Designing a nanobody against the macrophage colony-stimulating factor 1 receptor

The surface covered by the binder lay mostly on the beta strands of an Ig-like C2-type domain of the human macrophage colony-stimulating factor 1 receptor. It mixed tryptophan, leucine and isoleucine side chains with positively charged arginines, and it offered exposed backbone for hydrogen bonding. The binder was a 124-residue nanobody. All structures and binding effects here were computed, not measured.

Target sequence: AYLNLSSEQNLIQEVTVGEGLNLKVMVEAYPGLQGFNWTYLGPFSDHQPEPKLANATTKDTYRHTFTLSLPRLKPSEAGRYSFLARNPGGWRALTFELTLR

Starting nanobody: QVQLVESGGGLVQPGGSLRLSCAASGFLSNFDVMAWFRQAPGKEREGVSWLIIVNGITTYVDSVKDRFTISRHNANNTVYLQMNMLKPEDTAIYYCAARNLRPGITSQDDADYWGQGTQVTVSS

Numbering runs sequentially along each chain, not by an antibody scheme, and residues belong to the binder unless marked as the target's. At the start, V33 in CDR1, W50 and I52 in CDR2, and T106 and Q108 in CDR3 gathered around target W91. G104 and T106 paired backbone to backbone with target T95 and A93. Each candidate was made from the incumbent, the best design so far.

1. Next to the starting design, the G104->S candidate was predicted to bind worse. This CDR3 position kept its backbone hydrogen bond to target T95, but I105 lost target L5 while P103 reached target E97. Adding a side chain may have shifted the loop, and the swap was dropped.

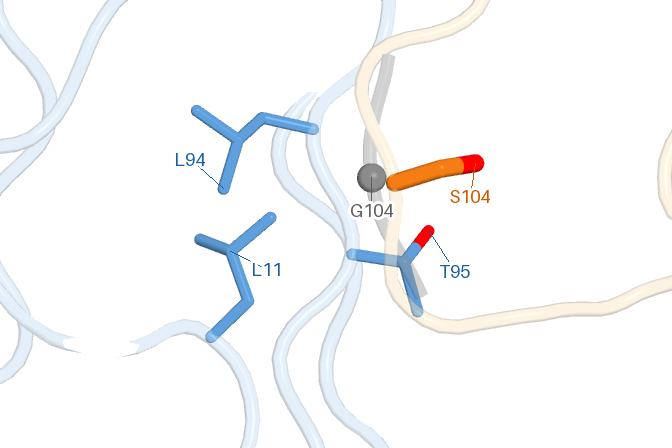
G104->S beside target L11, L94 and T95, with the old side chain in gray, the new in orange and target residues in blue. Only one of the repeated predictions is pictured each time, with dashes for its possible hydrogen bonds; a bond that most other predictions lack is treated as absent in the text.

2. T59->Y, in CDR2, seemed neutral for predicted binding. Threonine had only grazed target R86 and W91, whereas the larger tyrosine rested against both and against target L84. N55 also met target T39. The extra contact brought no clear advantage, and the incumbent stayed.

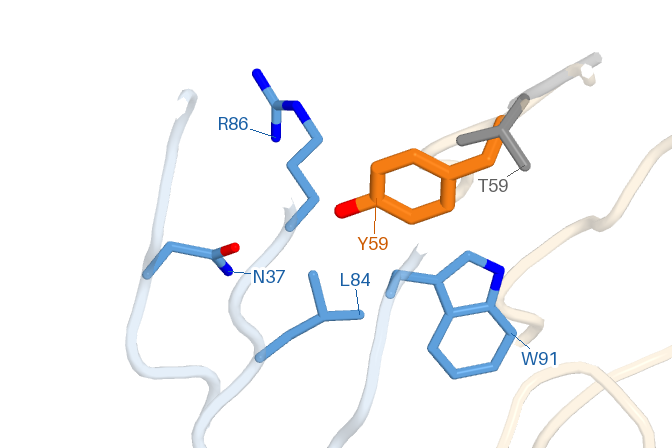
T59->Y among target N37, L84, R86 and W91.

3. As far as modelled binding went, I57->V + T106->I was neutral. In CDR2, valine settled on target L84, which isoleucine had only brushed. I106 kept the backbone bond to target A93 and the contact with target W91, and added packing on that alanine. N55 gained a hydrogen bond to target S82, but I105 lost target L5. Neither swap was kept.

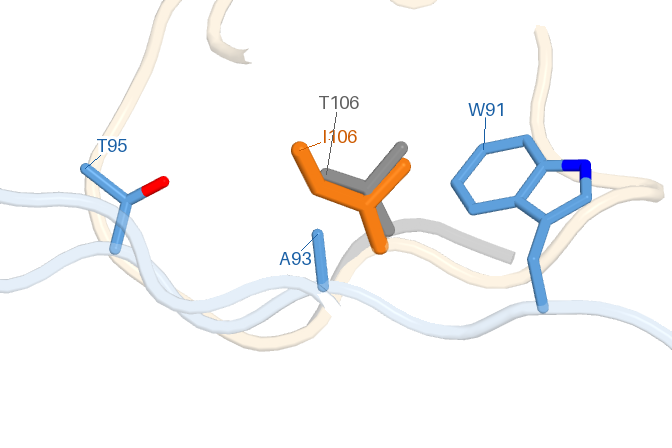
T106->I beside target W91, A93 and T95.

4. R99->I, in CDR3, was computed to be strongly favorable for binding. Arginine had made no lasting target contact, and isoleucine only skimmed target W91, so the main changes lay elsewhere. D32 in CDR1 gained a salt bridge to target R80 and packing on target L41. L101 traded its packing on target R80 for a backbone hydrogen bond to it, and I52 left target W91. Removing a long, positive side chain plausibly let the loops settle better on this arginine-rich surface. This candidate became the incumbent.

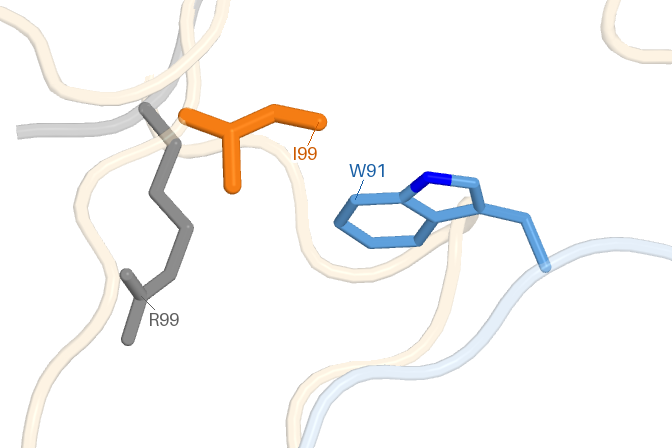
R99->I near target W91, with the old binder laid onto the new pose.

5. Compared with the new incumbent, W50->E + T106->R was expected to bind worse. Glutamate still touched target W91, and added a hydrogen bond to it and a salt bridge to target R86. R106 kept the backbone bond to target A93. D62 and P103 reached target Q34 and E97, while S107 lost its hydrogen bond to target R92. Losing the aromatic ring or adding positive charge may have outweighed the gains, and the pair was discarded.

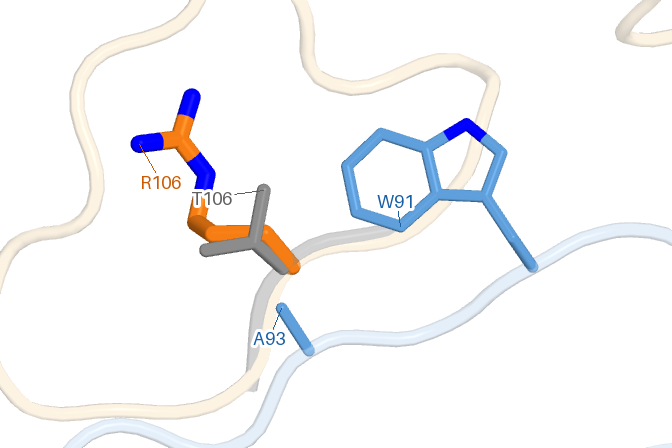
T106->R beside target W91 and A93.

6. V54->F + L101->K seemed to hurt predicted binding badly. In CDR2, phenylalanine lay against target Y40, L41 and G42, where valine had made only light contact. Lysine touched target R80 but lacked leucine's backbone bond to it and its packing on target L41. R102 took up a backbone bond to target R80, and D32 lost target L41. Lysine beside an arginine was a plausible cost, though the bulky ring could also have contributed. The incumbent stood.

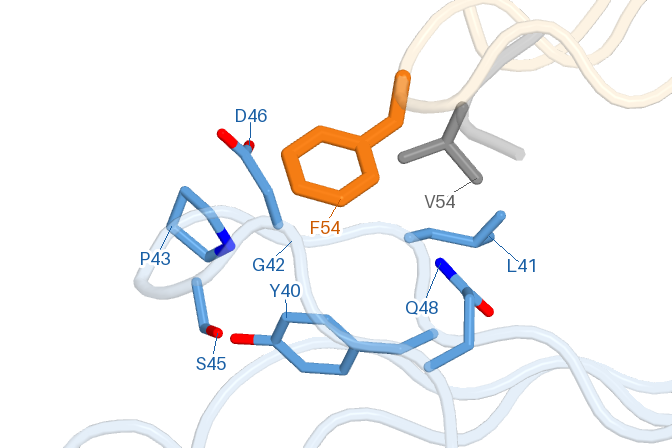
V54->F near target Y40, L41, G42 and Q48.

7. For computed binding, V33->I + S107->R was neutral. Valine had no stable contact in the incumbent, and isoleucine merely brushed target L84. In CDR3, arginine still leaned on target R92 but replaced serine's hydrogen bond with a close approach of like charges. The pair was not retained.

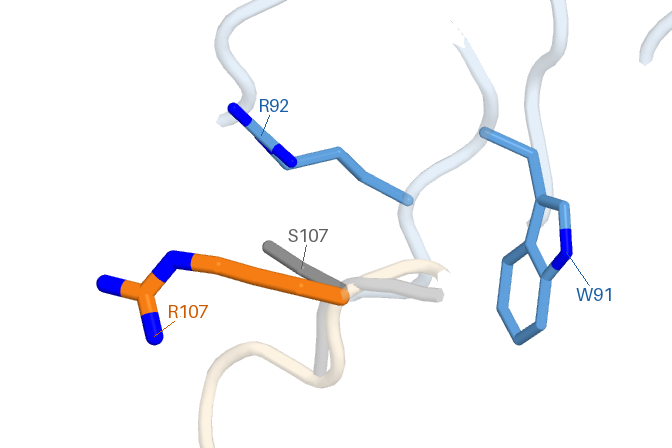
S107->R, from the paired swap, beside target W91 and R92.

8. S107->R alone was predicted to be neutral for binding. Again the hydrogen bond to target R92 gave way to neighboring positive charges while the packing survived. Arginines can stack, which may have offset the repulsion. The incumbent was unchanged.

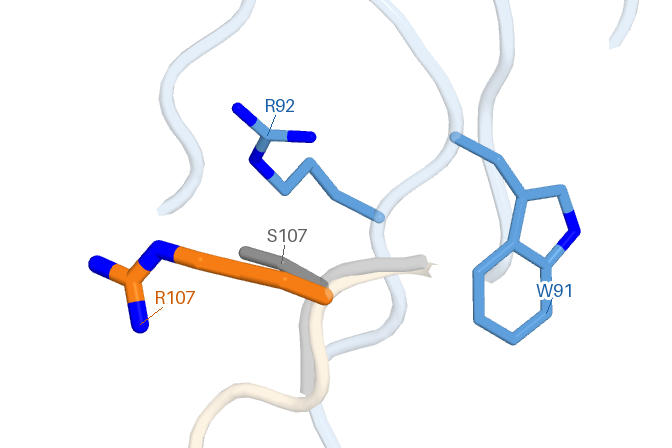
S107->R beside target W91 and R92.

9. Next to the incumbent, I105->G + Q108->R was modelled to bind about equally well. Glycine gave up isoleucine's packing on target L94. Arginine lost glutamine's backbone bond and packing with target W91 and approached the like charge of target R92, to which S107 no longer bonded. New packing of W50 on target R86 and T106 on target A93 may have compensated. Neither swap went forward.

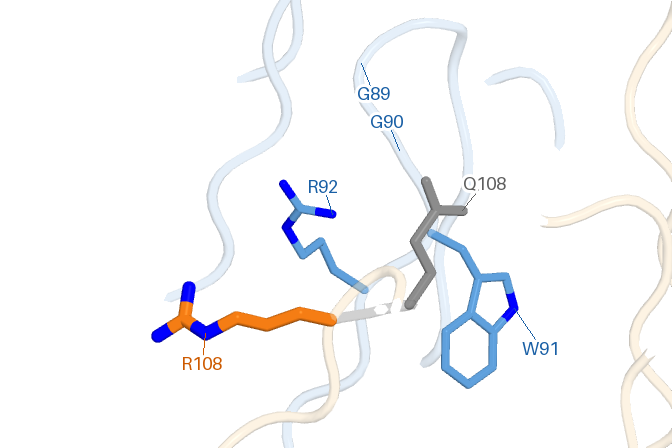
Q108->R near target G89, G90, W91 and R92.

10. S107->R + A111->P seemed to help predicted binding. R107 again lay against target R92 without serine's hydrogen bond. Position 111 in CDR3 made no lasting target contact as either residue, though I57 gained packing on target N37. Since S107->R alone had been neutral, the gain pointed to proline, by itself or together with arginine. Its ring restricts the backbone and may have steadied the loop. Both swaps joined I99 in the new incumbent.

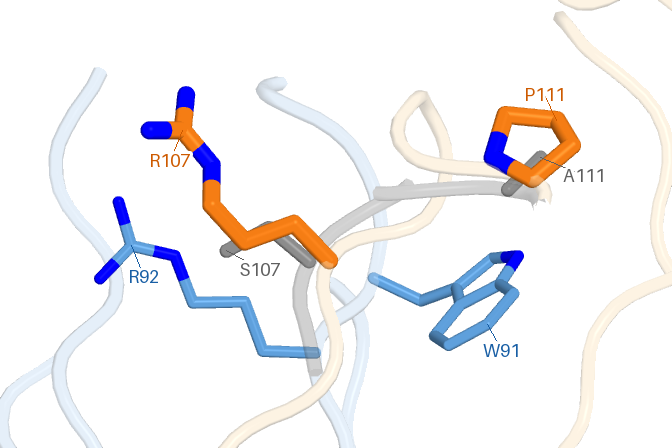
S107->R + A111->P, shown with target W91 and R92.

11. As far as expected binding went, P103->L + G104->Q was detrimental. Leucine kept proline's contact with target I12 and spread onto target T95, F96 and E97. Glutamine, however, lost the backbone bond to target T95 and only grazed that strand. The added packing probably could not make up for the broken pairing or the loss of proline's rigidity. Both swaps were dropped.

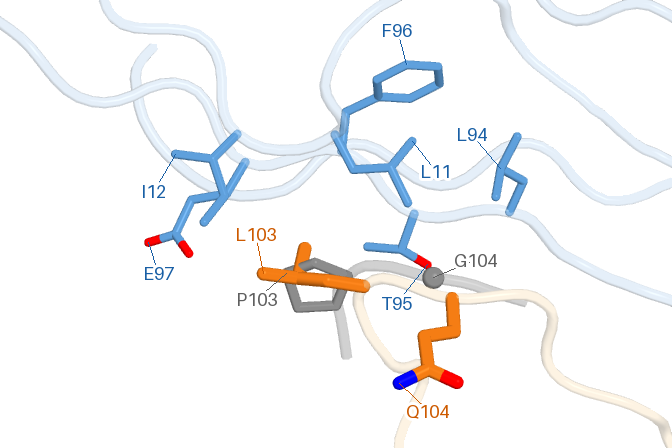
P103->L + G104->Q near target I12, T95, F96 and E97.

12. N55->Q + I105->M was neutral for modelled binding. The longer CDR2 amide kept asparagine's hydrogen bond to target T39, added bonds to target N37 and the backbone of target W38, and rested on target T39 and Q48. Methionine held target L5 but exchanged target L94 for target R92. Surface hydrogen bonds compete with water, which may explain the lack of gain. The incumbent remained.

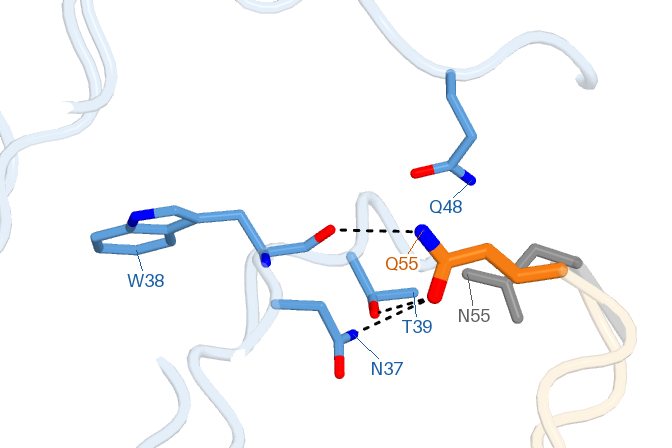
N55->Q among target N37, W38, T39 and Q48.

13. Against the incumbent, the L101->E candidate was predicted to bind far worse. Glutamate still touched target L41, but the backbone bond to target R80 disappeared, as did the pairing of Q108 with target W91. No salt bridge formed in return. This single swap suggested that the site suited a nonpolar side chain, even with a target arginine nearby. Leucine stayed.

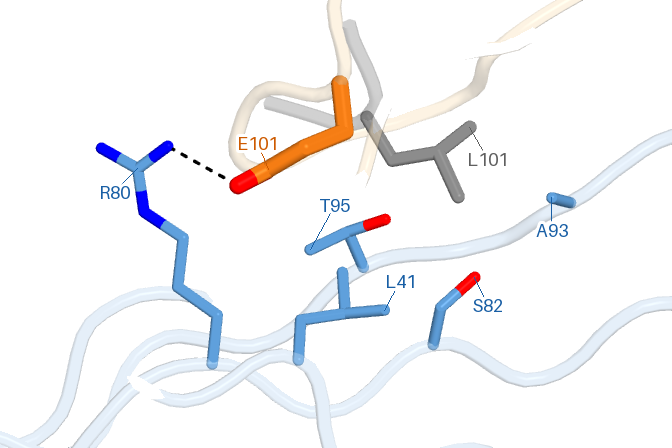
L101->E among target L41, R80, S82, A93 and T95.

14. F31->I + I53->V appeared neutral for computed binding. These CDR1 and CDR2 positions had no persistent target contact before or after, and both remained hydrophobic, which probably left the interface undisturbed. Neither swap was adopted.

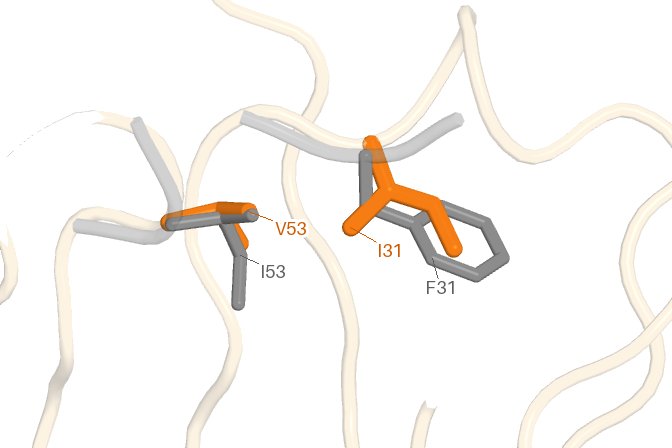
F31->I + I53->V, with no target residue close enough to be drawn.

15. In terms of predicted binding, I52->V + G104->T was neutral. Isoleucine had lightly touched target N37, T39 and L84, and valine brushed only target T39. T104 preserved the backbone bond to target T95, although I57 lost target N37 and I105 lost target L5. Glycine was therefore not indispensable, and the contacts did not explain why serine had fared worse in the starting design. The incumbent held.

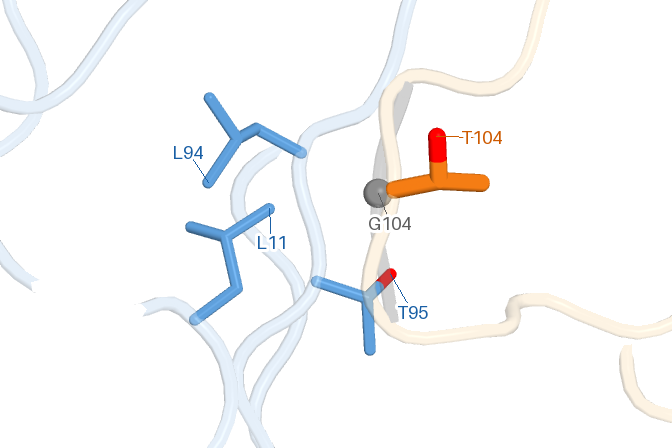
G104->T beside target L11, L94 and T95.

16. I105->V + R107->N was expected to be neutral for binding. The shorter valine loosened the packing on target L5 and L94, while asparagine stayed against target R92 without the like charge. The effects may have been small or may have cancelled, and the pair was set aside.

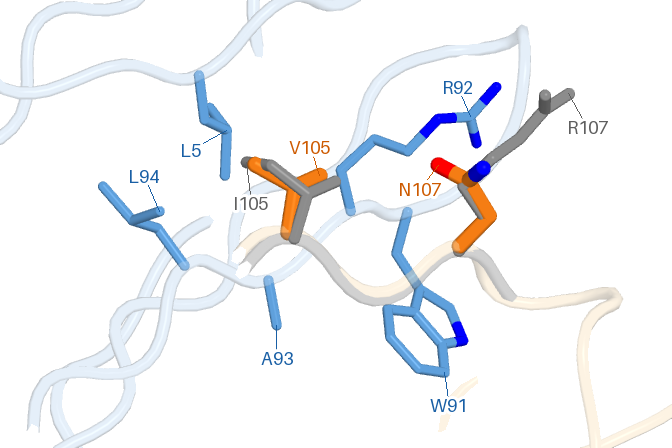
I105->V + R107->N near target L5, R92 and L94.

17. Relative to the incumbent, W50->Y + L101->R was computed to bind worse. Tyrosine kept contact with target W91. Arginine kept target L41 and hydrogen-bonded to target S82, but lost the backbone bond to target R80. The D32 salt bridge to target R80, the Q108 pairing with target W91 and the I57 contact with target N37 also went, while V33 and V54 gained target W91 and T39. The losses echoed other charged swaps at 101, although tyrosine could have shared the blame. Neither was kept.

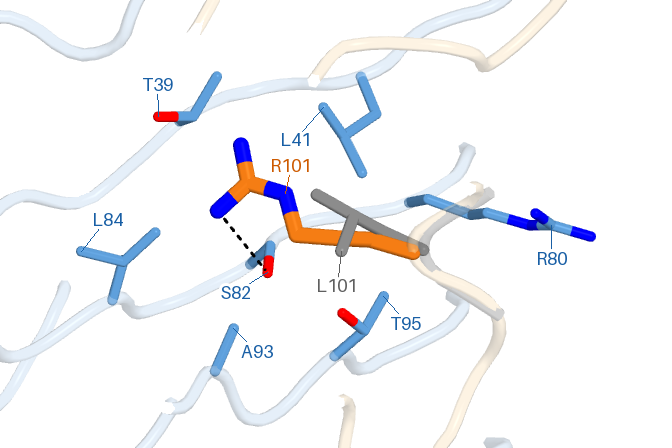
L101->R among target T39, L41, R80, S82 and L84.

18. I105->T seemed neutral for modelled binding. The smaller, polar threonine only skimmed target L5, A93 and L94, where isoleucine had sat against the leucines. That hydrophobic contact apparently contributed little, and the incumbent stayed.

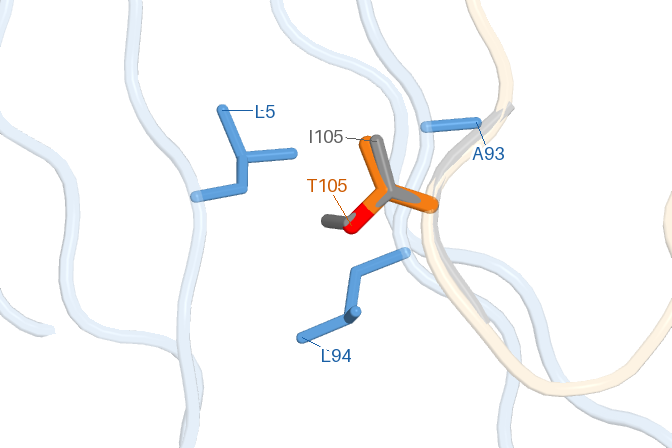
I105->T beside target L5, A93 and L94.

The best design was candidate 10, which carried R99->I + S107->R + A111->P and was predicted to bind far better than the start, with a confidently modelled interface.

Final nanobody: QVQLVESGGGLVQPGGSLRLSCAASGFLSNFDVMAWFRQAPGKEREGVSWLIIVNGITTYVDSVKDRFTISRHNANNTVYLQMNMLKPEDTAIYYCAAINLRPGITRQDDPDYWGQGTQVTVSS

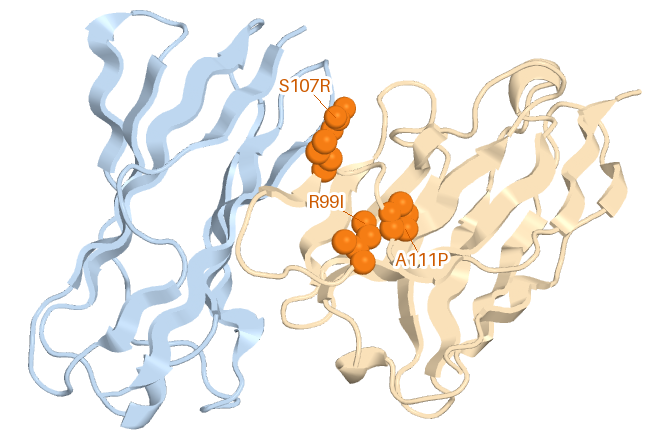
The final complex, with the target in pale blue, the binder in pale orange and side chains that differ from the start as orange spheres.

The predictions favored a CDR3 that paired its backbone with the target, through G104, T106 and Q108 against target T95, A93 and W91. W50, T59, I99, T106 and Q108 surrounded target W91, while acidic D32 and nonpolar L101 engaged target R80 and L41. The gains came from positions with little direct contact: isoleucine in place of arginine at 99, and proline at 111, tested only alongside R107.

The models tolerated varied side chains at 105 and 107, and gave no clear reward for extra CDR2 contacts at 55, 57 or 59. They disfavored every candidate with a charge of either sign at 101, as well as serine at 104 and the pairs that replaced W50 or P103. The choices they best supported were to keep leucine at 101, tryptophan at 50, proline at 103 and glycine at 104, and to protect the bonds to target R80 and T95.